Target: DUF2187 domain-containing protein, from *Bacillus*

Target sequence: MQAKIGETIVFERDGMEITGIVIKKYERSILIEIVTVMGGDFPYDRTVVNHKKYRLCIDKNKWETFYV

Starting binder, a nanobody: EVQLVESGGGLVQPGGSLRLSCAASGRTDGKVLMAWFRQAPGQEREFVAGIELDDDITLYADSVRGRFTNSRDNSKNTLYLQMNSLRAEDTAVYYCAAAADIDTDDFDRPEDYGYWGQGTLVTVSS

Everything below, structures and outcomes alike, is computed; no assay has tested whether any of these designs binds.

## Variant 1: I102L + F107I

What happens when two greasy residues in CDR3 are swapped for other greasy residues? In the starting design, binder I102 packs against target Y26, and binder F107 lies against target Y44 and T47. The replacements are leucine at 102 and isoleucine at 107, so an aromatic ring gives way to a smaller aliphatic chain.

Prediction: the pair is predicted to be helpful, by a plain margin, and both replacements are carried forward. L102 keeps Y26 and adds a hydrogen bond from its backbone to target S29. I107 leaves Y44 and packs on T47 and V48 instead. Some contacts made by Y60 and D103 disappear. An aliphatic chain probably suits V48 well, but the two replacements came together, so neither can take the credit.

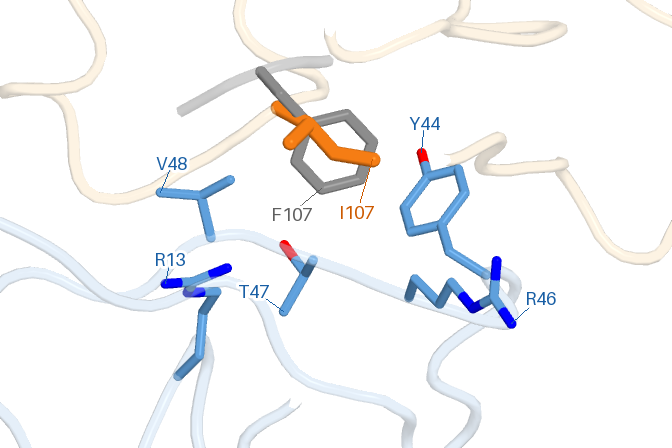
F107I in close-up, with the old side chain gray, the new one orange and target residues R13, Y44, R46, T47 and V48 blue. The close-ups each come from a single predicted structure, whose polar contacts are dashed; the text goes by what most predictions agree on, which may be fewer bonds.

## Variant 2: D108S

Does the acid at the far end of CDR3 matter? In the best design so far, binder D108 packs on target Y44 and forms a hydrogen bond with it. Serine is smaller and carries no charge.

Prediction: D108S is predicted to be harmless, with no real change, so D108 stays. S108 still packs on Y44 but loses the hydrogen bond. The negative charge seems to add little here, perhaps because Y44 is itself uncharged.

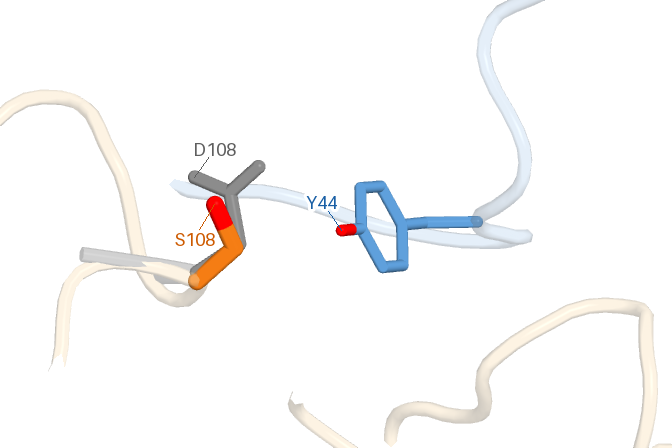
D108S in close-up, with target residue Y44.

## Variant 3: D55G

Can CDR2 give up one of its acids? Binder D55 packs on target K24 and forms a salt bridge with it. Glycine removes the whole side chain.

Prediction: D55G is predicted to be strongly harmful, and D55 stays. The model no longer places the complex with confidence, so there are no new contacts to read. Glycine offers neither charge nor bulk and makes a chain more flexible; any of these losses might contribute.

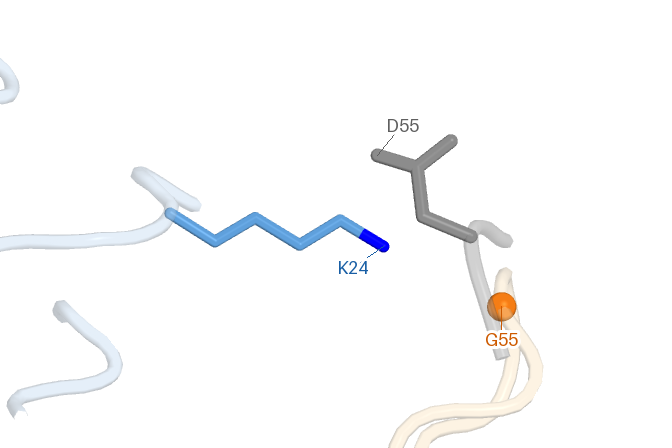
D55G in close-up, with target residue K24.

## Variant 4: D108H

Position 108 comes up again: what would an aromatic, polar side chain do there? D108 still has its packing and hydrogen bond with target Y44. Histidine is larger than aspartate and lacks its negative charge.

Prediction: D108H is predicted to be helpful, by a large margin, and it joins the two earlier replacements in the best design so far. H108 packs on target F42, Y44 and T47, and its side chain forms a hydrogen bond with the backbone of R46. In exchange, I57 stops packing on R46 and D106 stops packing on R13. The likely gain is a ring that can lie against aromatic neighbors while still offering a polar group, which serine at this position could not do.

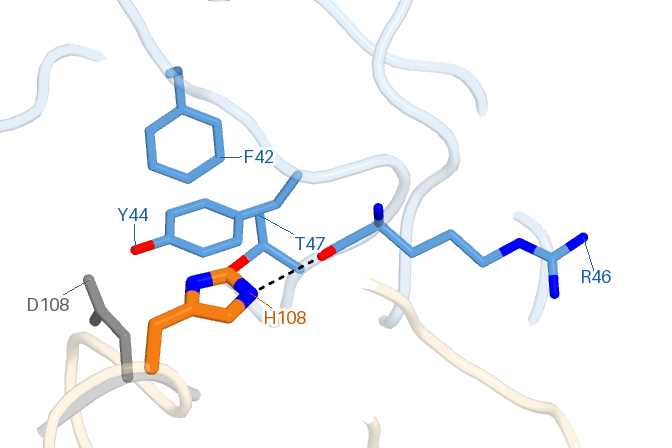
D108H in close-up, with target residues F42, Y44, R46 and T47.

## Variant 5: T104G + D106N

How much do the residues in the middle of CDR3 contribute? Binder T104 has no steady contact with the target. Binder D106 sits near target D14, where two negative charges face each other. The replacements are glycine at 104 and the uncharged asparagine at 106.

Prediction: the pair is predicted to be harmless, leaving the best design so far unchanged. N106 now packs on target R13, while G104 comes only marginally close to S29, V48 and N50. Removing a like-charge clash sounds useful, but any benefit is probably small or offset.

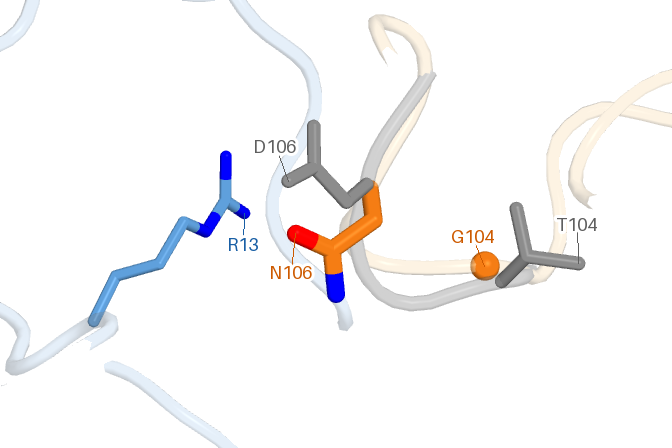
D106N and T104G in close-up, with target residue R13.

## Variant 6: K31L + D106N

Would a greasy residue in CDR1 find something to hold? Binder K31 has no steady target contact, and D106 is again the acid near target D14. Leucine replaces the lysine, and asparagine replaces the aspartate.

Prediction: this pair, too, is predicted to be harmless, and neither replacement is kept. L31 finds no steady contact either, and N106 has only a faint one with R13. A side chain that does not reach the target has little chance to help through its chemistry.

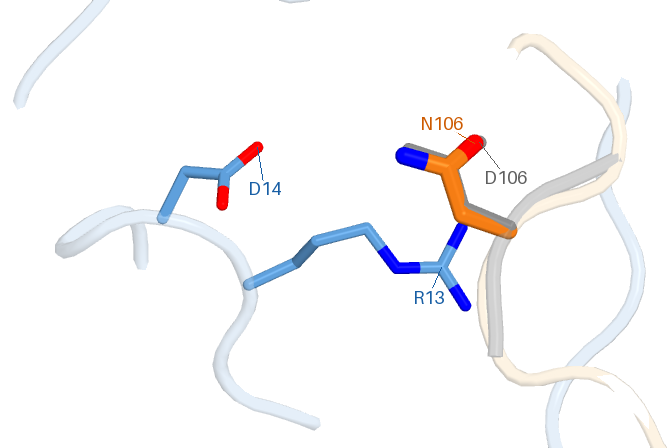
D106N in close-up, with target residues R13 and D14.

## Variant 7: D54E

Does the length of an acid in CDR2 matter? Binder D54 packs on target K24 and forms a salt bridge with it. Glutamate keeps the negative charge on a slightly longer side chain.

Prediction: D54E is predicted to be harmless, about level with the best design so far, which keeps D54. E54 has the same packing and the same salt bridge with K24. What seems to count is the charge, which both residues share.

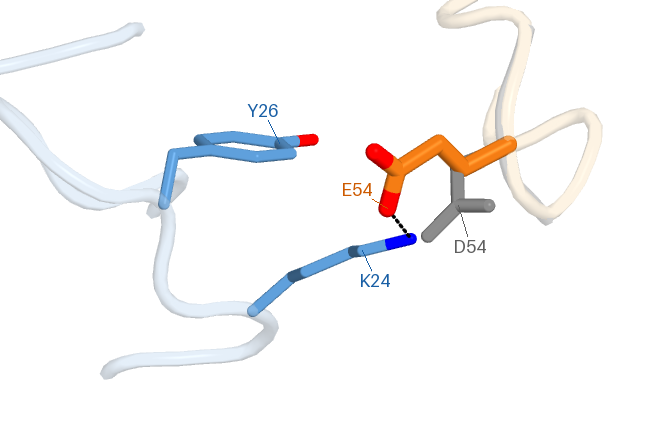
D54E in close-up, with target residues K24 and Y26.

## Variant 8: E52R + L102G

What if one CDR2 acid becomes a base while a greasy CDR3 residue shrinks to nothing? Binder E52 forms a salt bridge with target K24 and a hydrogen bond with Y26. Binder L102 packs on target Y26 and V48, and its backbone forms a hydrogen bond with S29. Arginine and glycine take their places.

Prediction: the pair is predicted to be strongly harmful, and the best design so far stands. R52 holds on to Y26 but not K24, and the neighboring D54 also loses its contacts with K24. G102 has only weak contacts, with R28 and N50. A positive charge near K24 is likely to be repelled, though the loss of leucine may matter as much; this pair cannot separate them.

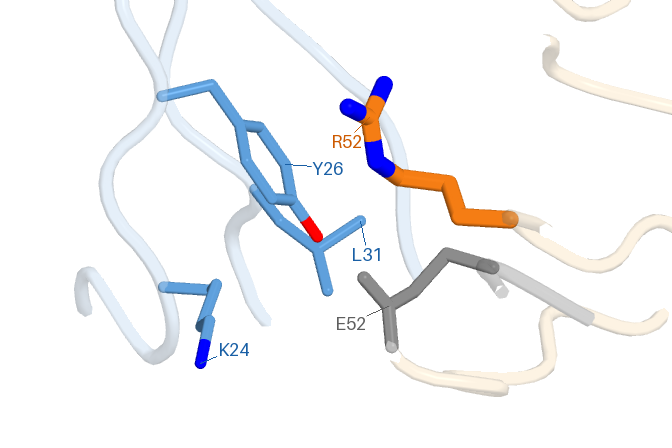
E52R in close-up, with target residues K24, Y26 and L31.

## Variant 9: D106N

What does asparagine at 106 do on its own? Binder D106, in CDR3, has only its uneasy closeness to target D14 to lose.

Prediction: D106N is predicted to be harmless, and D106 remains. N106 makes no steady contact with the target. This agrees with the two pairs that included it: the acid is probably not needed here, and neutralizing it gains nothing noticeable.

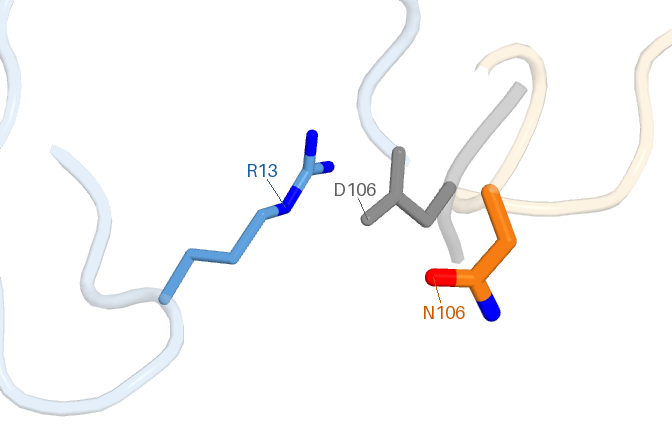
D106N in close-up, with target residue R13.

## Variant 10: T104G

And glycine at 104 alone? Binder T104 is the CDR3 residue without a steady target contact, so the replacement removes a side chain that was not engaged.

Prediction: T104G is predicted to be harmless, and T104 stays. G104 merely grazes target V48. With no contact to give up, the small change in size probably has little effect.

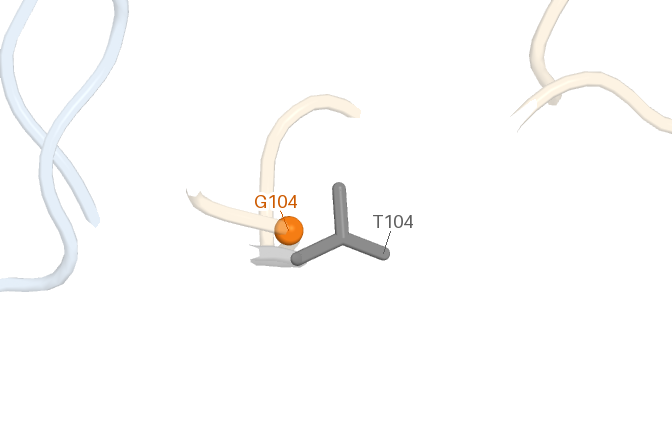
T104G in close-up, with no target residue close enough to be drawn.

## Variant 11: T58P

Can CDR2 accept a proline? Binder T58 reaches target R46 through a hydrogen bond made by its backbone, not its side chain. Proline is more rigid and has no hydroxyl group.

Prediction: T58P is predicted to be harmless, leaving the best design so far as it was. P58 keeps the backbone hydrogen bond to R46. Since the contact does not depend on the side chain, the replacement probably costs little.

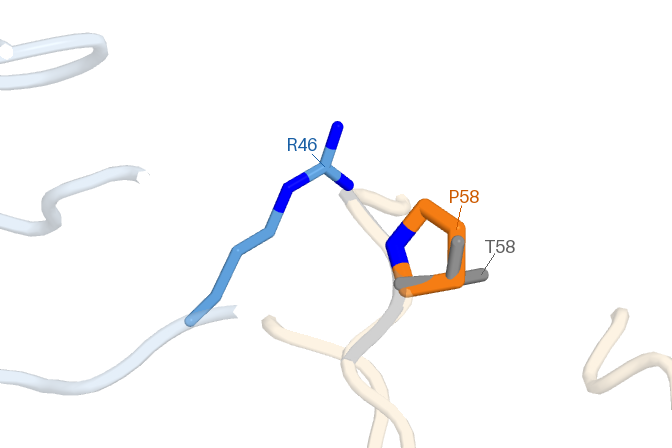
T58P in close-up, with target residue R46.

## Variant 12: D106E + H108V

Can a longer acid at 106 make up for a greasy residue at 108? Binder D106 sits near target D14, while binder H108 packs on F42, Y44 and T47 and has a side-chain hydrogen bond to the backbone of R46. Glutamate and valine replace them.

Prediction: the pair is predicted to be strongly harmful, and neither replacement is kept. E106 does gain packing and a salt bridge with target R13, though it stays close to D14. V108 keeps only Y44. Valine has neither the ring nor the polar group of histidine, which may explain the loss, but the glutamate's share is unknown.

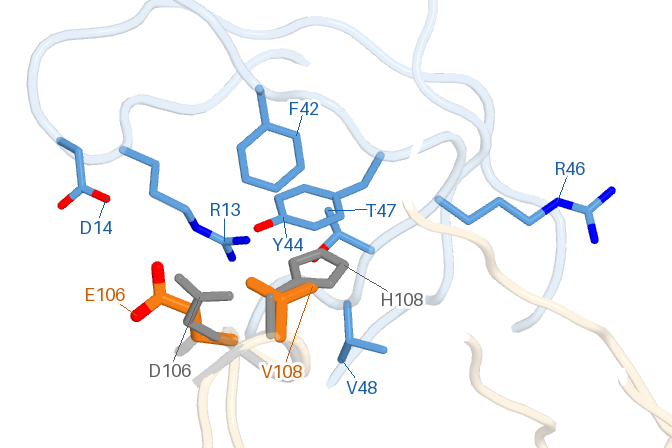
H108V and D106E in close-up, with target residues R13, D14, F42, Y44, R46, T47 and V48.

## Variant 13: D55A

If glycine fails at position 55, does alanine? Binder D55, in CDR2, still packs on target K24 and forms a salt bridge with it. Alanine loses the charge but keeps a small side chain.

Prediction: D55A is predicted to be harmless, and D55 stays. A55 still packs on K24, while I57 packs on R46 and D106 on R13. The charge at 55 therefore seems dispensable, perhaps because E52 and D54 also face K24. Glycine's trouble may come more from its flexibility or missing side chain, although it was tried before H108 was in place.

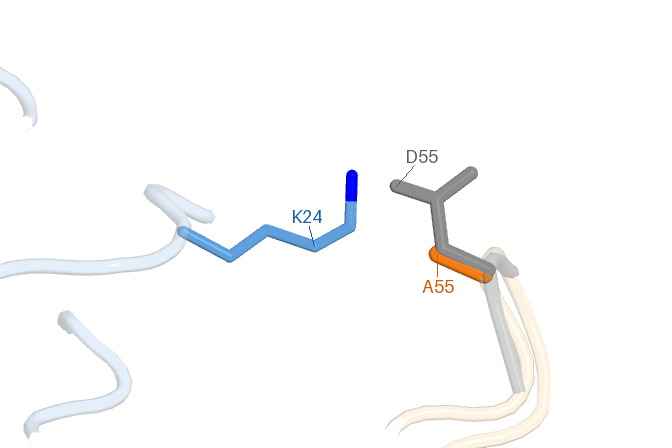
D55A in close-up, with target residue K24.

## Variant 14: I57T

How greasy must position 57 be? Binder I57, in CDR2, packs on target K24 and L31. Threonine is similar in shape but more polar.

Prediction: I57T is predicted to be strongly harmful, so I57 remains. T57 keeps L31 but loses K24; nearby, E52 loses its hydrogen bond with Y26 and D54 its packing on K24. A polar hydroxyl is probably a poor partner for the greasy L31.

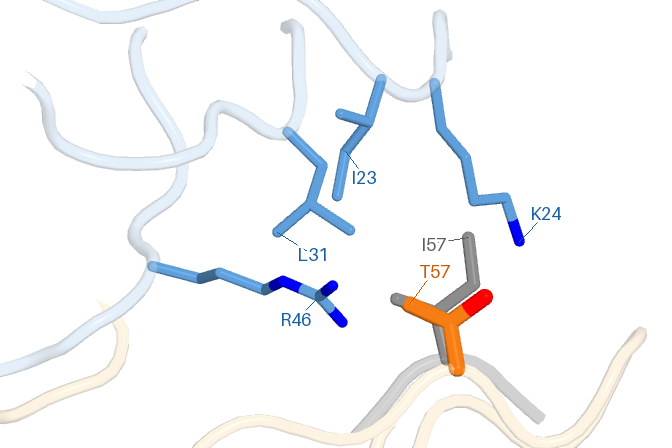
I57T in close-up, with target residues I23, K24, L31 and R46.

## Variant 15: E52Q + D105S

Can two acids be neutralized at once? Binder E52, in CDR2, has its salt bridge with target K24 and hydrogen bond with Y26. Binder D105, in CDR3, packs on and forms a salt bridge with K53, and its backbone forms a hydrogen bond with R13. Glutamine and serine replace them.

Prediction: the pair is predicted to be strongly harmful, and both acids stay. Q52 packs on Y26 only, D54 loses K24 as well, and S105 has just a slight contact with V48. Giving up negative charge opposite two lysines is the likely cause, but the pair does not show which loss weighs more.

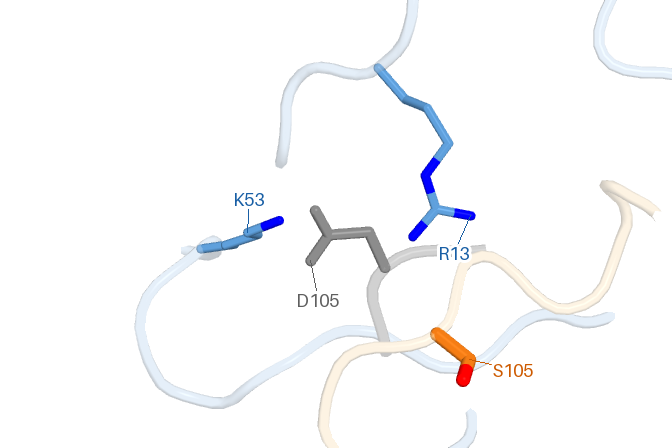
D105S in close-up, with target residues R13 and K53.

## Variant 16: T58S

Does position 58 notice a smaller side chain? Binder T58 still offers target R46 its backbone hydrogen bond. Serine keeps the hydroxyl and drops a methyl group.

Prediction: T58S is predicted to be harmless, and T58 stays. S58 keeps the same backbone bond. As with proline, the side chain seems to matter little.

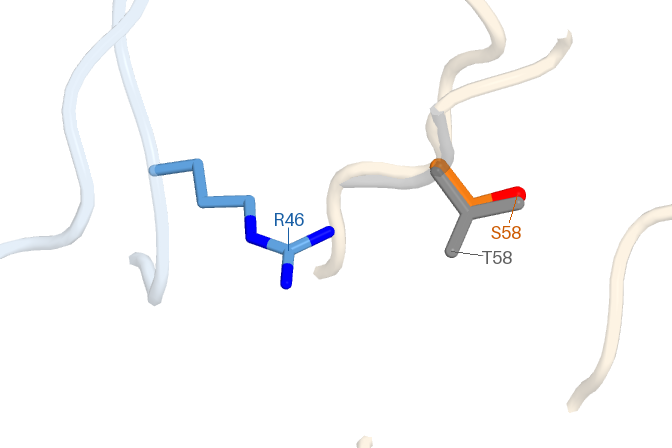
T58S in close-up, with target residue R46.

## What this target wants from a binder

The overall best is the starting design with I102L, F107I and D108H, predicted to be far better than the start: EVQLVESGGGLVQPGGSLRLSCAASGRTDGKVLMAWFRQAPGQEREFVAGIELDDDITLYADSVRGRFTNSRDNSKNTLYLQMNSLRAEDTAVYYCAAAADLDTDDIHRPEDYGYWGQGTLVTVSS

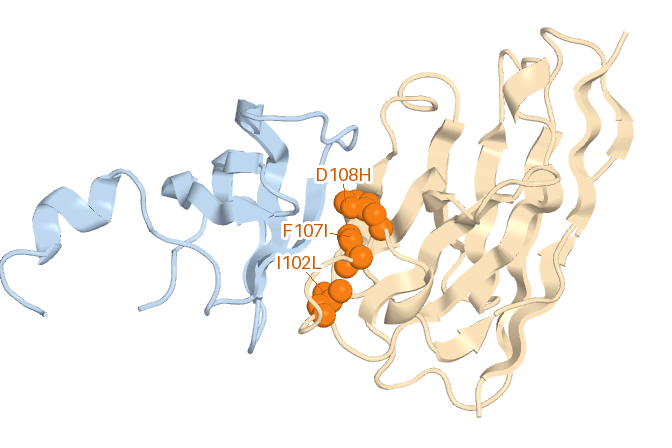
The whole final complex, with the target pale blue, the binder pale orange and the side chains that differ from the start shown as orange spheres.

The predictions favor negative charge in CDR2 facing target K24. At 54, aspartate and glutamate serve equally well. At 52, keep the acid: both replacements did badly, though each came with a second change. Position 55 tolerates alanine but not, as far as tested, glycine. Between these acids and CDR3, position 57 calls for a greasy side chain against L31, and threonine is a poor substitute. Position 58 is forgiving, since its contact with R46 runs through the backbone.

In CDR3, histidine at 108 is the clearest single gain, meeting F42, Y44, T47 and the backbone of R46. Aspartate and serine do less there, and valine is doubtful. Leucine at 102 and isoleucine at 107 are favored as a pair, beside Y26, T47 and V48. An acid at 105 suits K53, though its removal was tested only alongside a change at 52. Positions 104 and 106 accept glycine and asparagine without visible gain, so they are weak places to look for improvement.

Above all, avoid placing positive charge near K24, stripping several acids at once, or trading greasy contacts for polar or missing side chains.